User: The target is a DUF2591 domain-containing protein from Burkholderiales.

Target sequence: MGKKVSELEGAELDLWVLRAERGDPGLVIRGIPQPYSTEWSVGGPIIERERIELHTGSAGKPFWVAYCGAGDLRGTGDSALTAAMRAYVASKFGEEVPG

Starting binder: SDEIIILNIKDGRIIAANIGPAEQATEEQAKKYAEVVSAETGAEYYILSMNGNEKEINKLPEKARKQLKEYLKKVRQ

Model: All structures and binding effects described here are computed predictions, not laboratory measurements.

User: What does Gly20→Leu/Gln24→Arg/Tyr71→Asp do to the binder?

Model: It scores far below the starting design, which remains the baseline. Originally, the binder's strand residue Gly20 grazes target Gly31 and Ile32, its loop residue Gln24 hydrogen-bonds to target Ile32 and Gln34, and its Tyr71 rests against target Val28. The mutant cannot be placed reliably, so no single substitution can be blamed.

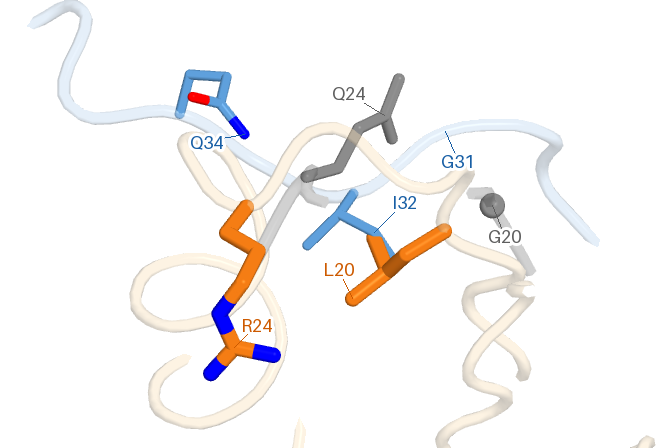
Gln24→Arg and Gly20→Leu near target Gly31, Ile32 and Gln34, with old side chains gray, new ones orange and target residues blue. Throughout, dashed lines are the polar contacts of just the one model drawn; the text follows the consensus of the predictions, so the two can differ.

User: And Arg13→Lys/Gln24→Pro/Glu35→Leu?

Model: This mutant comes out far behind in the prediction, with no dependable binding mode. Binder Arg13 and Glu35 have no consistent target partners, so suspicion falls on proline distorting the contacting loop at position 24, though its effect is not isolated here.

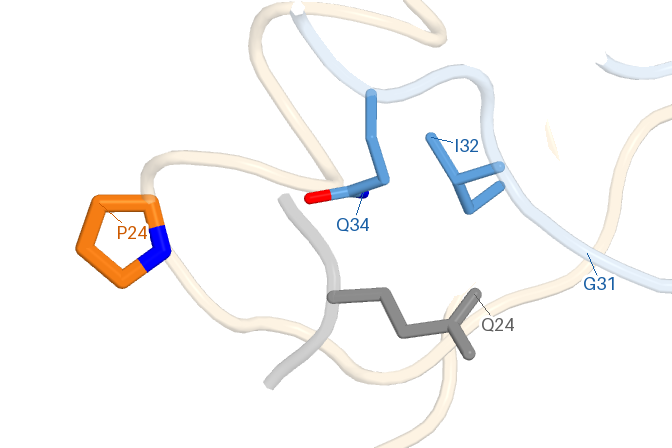
Gln24→Pro near target Gly31, Ile32 and Gln34.

User: How does Ile15→Val/Asn18→Ile/Ala64→Gln fare?

Model: It outperforms the start in silico and becomes the baseline, carrying all three substitutions forward. In the binder's second strand, Asn18 hydrogen-bonds to the backbone of target Gly31, whereas Ile18 lies against target Ile29. Position 15 still only brushes target Leu27, and position 64 stays off the interface.

Elsewhere, binder Ala16 and Val36 gain contacts with target Leu27 and Leu15, respectively, and binder Glu40 forms a salt bridge with target Arg19. Binder Ile6 and Ala17 lose their packing against target Ile32 and Val28. A better hydrophobic match at position 18 is a plausible cause of the gain, but the credit belongs to the set.

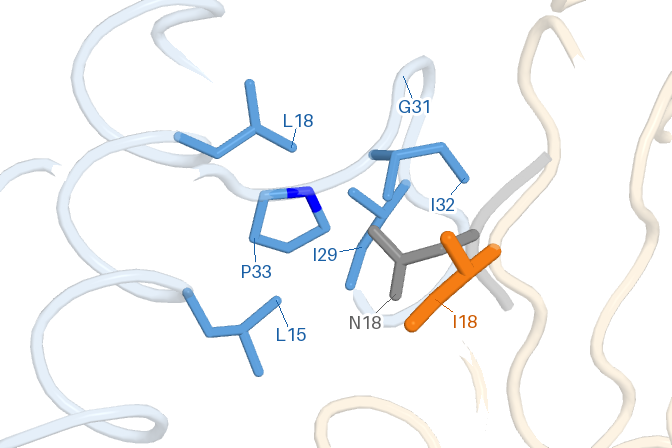
Asn18→Ile among target Leu15, Ile29, Gly31 and Ile32.

User: What about Ile18→Tyr?

Model: It scores far below the new baseline. Isoleucine fits against target Ile29, while tyrosine leaves the binder's placement uncertain. Its large ring and polar hydroxyl probably fit poorly where the binder and target strands meet.

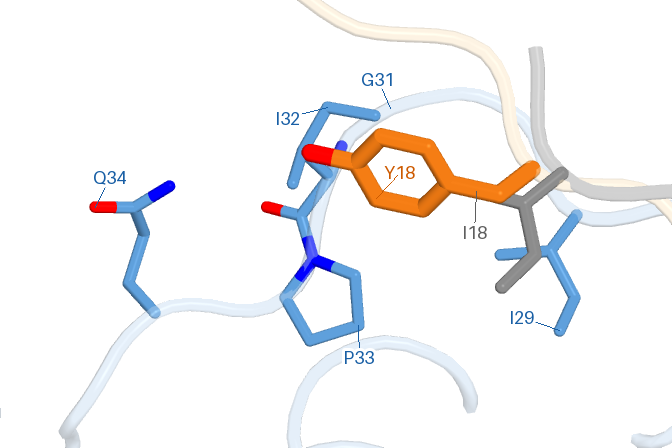
Ile18→Tyr near target Ile29, Gly31, Ile32 and Pro33.

User: What happens with Tyr71→Ile?

Model: The mutant comes out ahead in the prediction, and Ile71 joins the baseline. Both side chains reach from the binder's third helix to target Val28. Since the partner is unchanged, the contacts do not explain the gain, although a compact aliphatic group may suit that small nonpolar residue better.

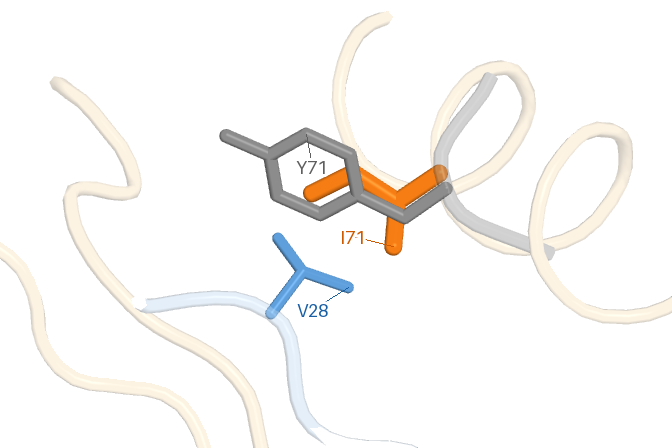
Tyr71→Ile beside target Val28.

User: And Gln24→Ala?

Model: It scores about level with the baseline, so Gln24 stays. Alanine preserves both the loop's packing against target Ile32 and the hydrogen bond from its backbone to target Gln34. The glutamine amide therefore seems dispensable.

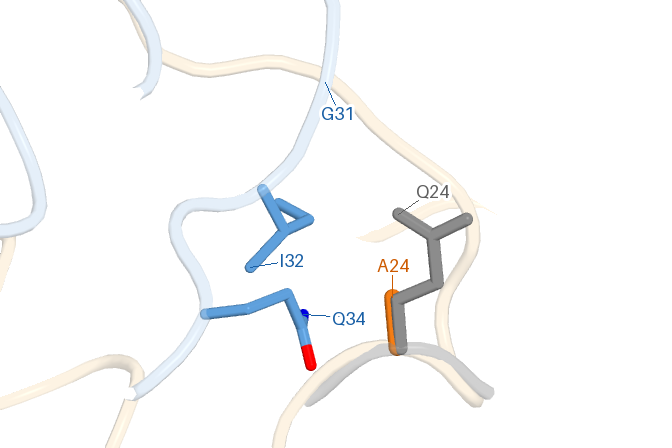
Gln24→Ala near target Gly31, Ile32 and Gln34.

User: How does Val15→Ile/Ala17→Met/Glu40→Ile compare?

Model: It underperforms heavily in silico, yielding no trustworthy complex. In the baseline, binder Ala17 forms backbone hydrogen bonds with target Leu27 and Ile29, and binder Glu40 pairs with target Arg19. Crowding the strand or removing the salt bridge could be responsible. Ile15 is less suspect, since the starting design accommodates it.

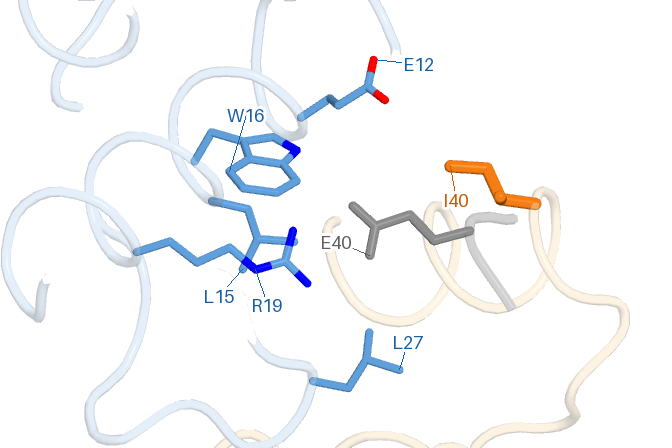
Glu40→Ile near target Glu12, Leu15, Trp16 and Arg19.

User: What does Tyr33→Leu do?

Model: It falls far behind in the prediction. Tyr33, in the binder's first helix, sits against target Ala11 and Pro33 and hydrogen-bonds to that proline's backbone. With leucine, no reliable arrangement emerges, suggesting that the ring, its hydroxyl or both are needed.

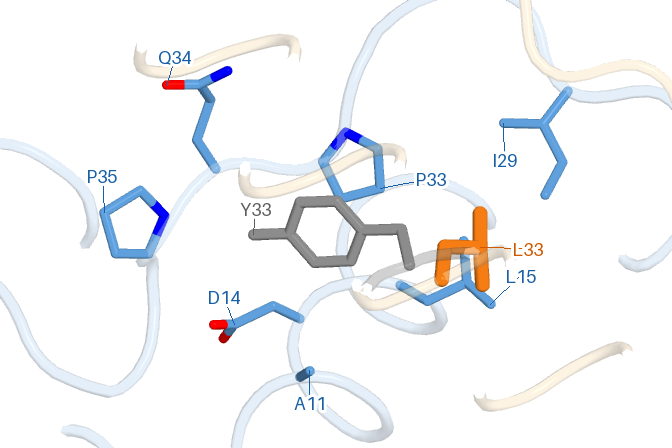
Tyr33→Leu near target Ala11, Asp14, Leu15 and Pro33.

User: And Val15→Phe?

Model: This one scores far below the baseline. Either residue at this strand position only skims target Leu27, so the contacts leave the drop unexplained.

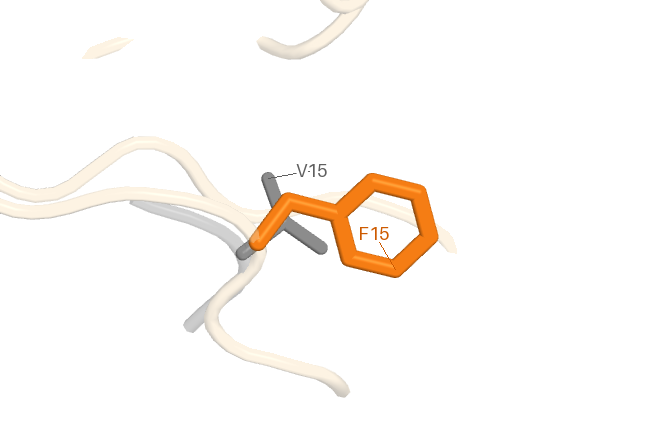
Val15→Phe on the binder, with no target residue close enough to draw.

User: What about Ala16→Arg/Ala17→Asp/Tyr33→Thr?

Model: It underperforms by a wide margin in silico, and its docking is uncertain. The binder's two alanines lie along target Leu27 and Ile29, a nonpolar stretch likely to disfavor charges. Threonine also removes the Tyr33 ring. Any of these changes could contribute.

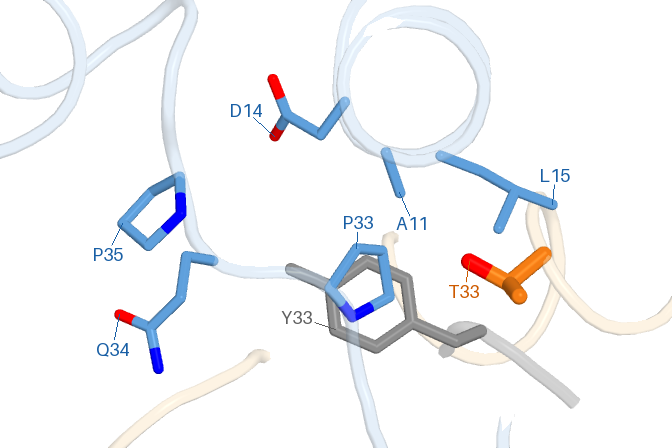
Tyr33→Thr near target Ala11, Asp14, Leu15 and Pro33.

User: What does Gln24→Pro do alone?

Model: It comes out far behind in the prediction. Position 24 loses its hold on target Ile32 and Gln34, binder Ile4 leaves target Ile32, and binder Tyr33 loses its hydrogen bond. Binder Thr26 and Gln29 pick up contacts with target Ile32, and Gln29 bonds to the backbone of target Pro33, without making up the loss. Because alanine is tolerated, proline's restricted backbone and missing amide hydrogen are the likely problems.

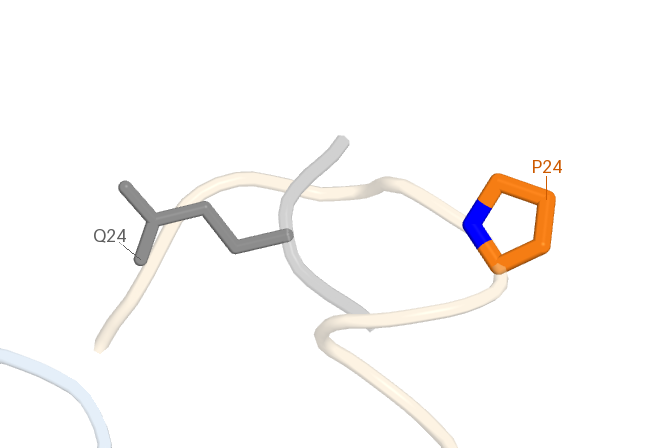
Gln24→Pro on the binder, with no target residue near enough to show.

User: How does Ile4→Leu/Ile18→Glu/Glu40→Met fare?

Model: It scores far below the baseline. Binder Leu4 only grazes target Ile32, which Ile4 packs against, and binder Glu18 keeps target Ile29 but loses Ile32. Met40 trades the salt bridge for glancing contacts with the target helix. Binder Tyr33 shifts its hydrogen bond from target Pro33 to Gln34 and meets Asp14, while binder Ala17 regains target Val28. Looser packing around Ile32, a charge in a nonpolar site and the lost salt bridge are all plausible costs.

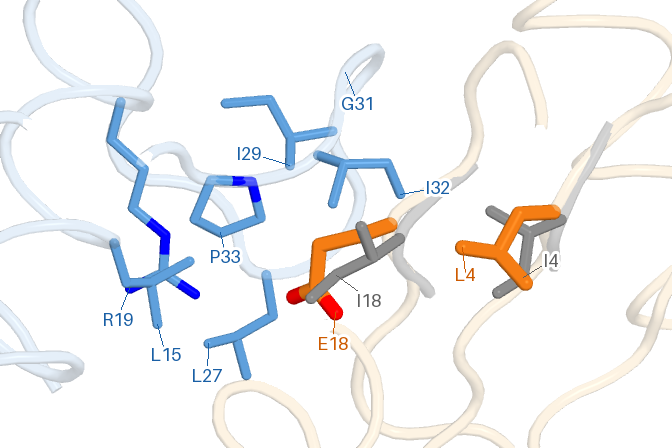
Ile18→Glu and Ile4→Leu near target Ile29, Gly31, Ile32 and Pro33.

User: And Val15→Trp/Ile19→Tyr/Pro21→Met?

Model: In silico it greatly underperforms, with no well-defined placement. In the baseline, binder Ile19 pairs its backbone with target Ile29 and Gly31, while binder Val15 and Pro21 hardly reach the target. Three larger side chains may disturb this strand, and the Val15→Phe result suggests tryptophan alone could be costly.

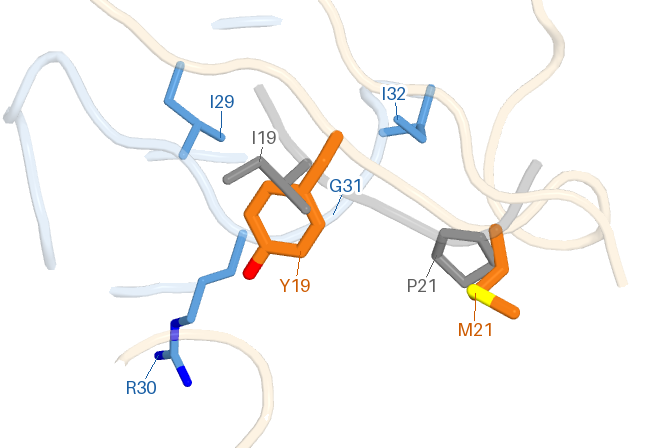
Ile19→Tyr and Pro21→Met near target Ile29, Arg30, Gly31 and Ile32.

User: What happens with Ile4→Val/Ala25→Gly/Glu40→Met?

Model: The mutant lands far behind in the prediction and lacks a credible bound structure. Binder Ile4 and Ala25 both touch target Ile32, so trimming them probably uncovers it. Methionine also cannot form the salt bridge to target Arg19. These effects cannot be separated.

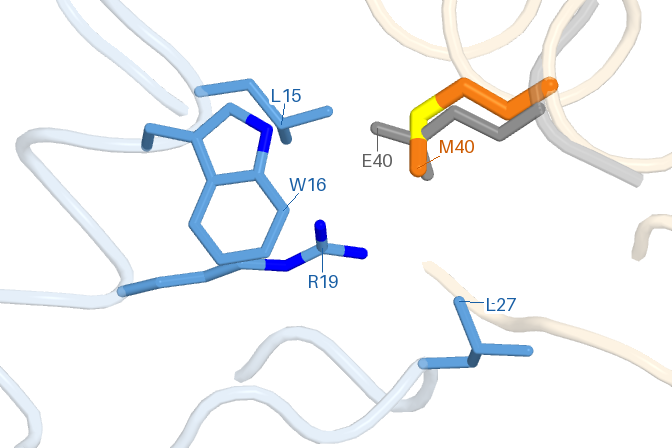
Glu40→Met near target Leu15, Trp16, Arg19 and Leu27.

User: What about Ala16→Met/Tyr33→Phe/Glu40→Phe?

Model: It scores far below the baseline, with a complex too uncertain to interpret. The substitutions add bulk beside target Leu27, remove the hydroxyl available to bond with target Pro33, and erase the charge facing target Arg19. Whether Phe33 alone would be tolerated remains open.

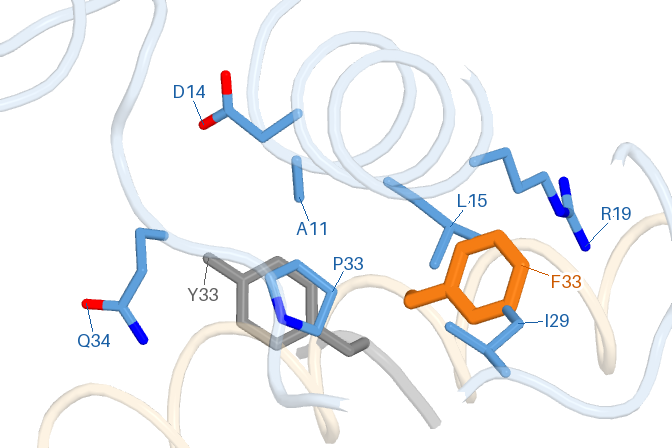
Tyr33→Phe near target Ala11, Asp14, Leu15 and Pro33.

User: And Gln24→Gly?

Model: It underperforms sharply in silico. Glycine gives up the packing against target Ile32 and barely reaches target Gln34, and binder Tyr33 loses its hydrogen bond to target Pro33. Taken with alanine and proline, this suggests the loop needs at least a methyl group and a backbone that is neither too flexible nor locked.

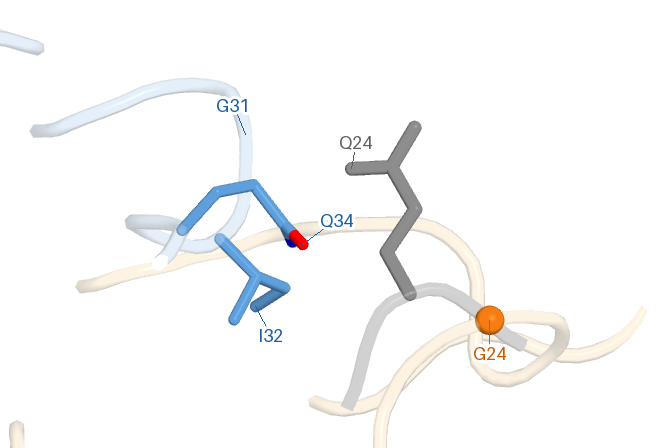
Gln24→Gly near target Gly31, Ile32 and Gln34.

User: Which design is best overall, and what does this target want?

Model: The best carries Ile15→Val/Asn18→Ile/Ala64→Gln/Tyr71→Ile. It scores far above the start and has a confidently predicted interface.

Final binder: SDEIIILNIKDGRIVAAIIGPAEQATEEQAKKYAEVVSAETGAEYYILSMNGNEKEINKLPEKQRKQLKEILKKVRQ

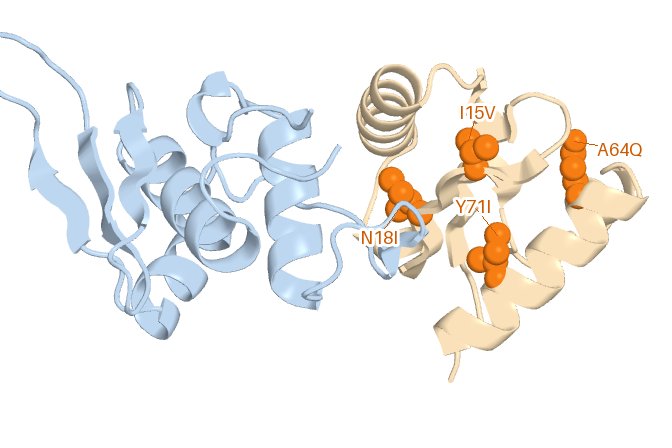
The final complex, with the target pale blue, the binder pale orange and side chains that differ from the start as orange spheres.

The predictions favor a binder strand whose backbone, at Ala17 and Ile19, pairs with target Leu27, Ile29 and Gly31. Compact nonpolar side chains surround that pairing. Binder Ala16 meets target Leu27, and binder Ile18 meets target Ile29 and Ile32, the latter also covered by binder Ile4, Ala25 and either glutamine or alanine at position 24.

On the binder's first helix, they favor tyrosine at 33 against target Ala11 and Pro33. The best design also keeps Val36 against the target helix and Glu40 paired with target Arg19, despite the nearby negative charge of target Glu12, though neither position is tested alone. On the third helix, isoleucine at 71 is preferred to tyrosine against target Val28, and binder Val75 rests on target Arg30.

The predictions disfavor aromatic bulk at binder positions 15 and 18, proline or glycine at 24, and leucine at 33. Less certainly, because the evidence comes from combined substitutions, they also disfavor new charges along the pairing strand, less cover over target Ile32 and a hydrophobic replacement for Glu40.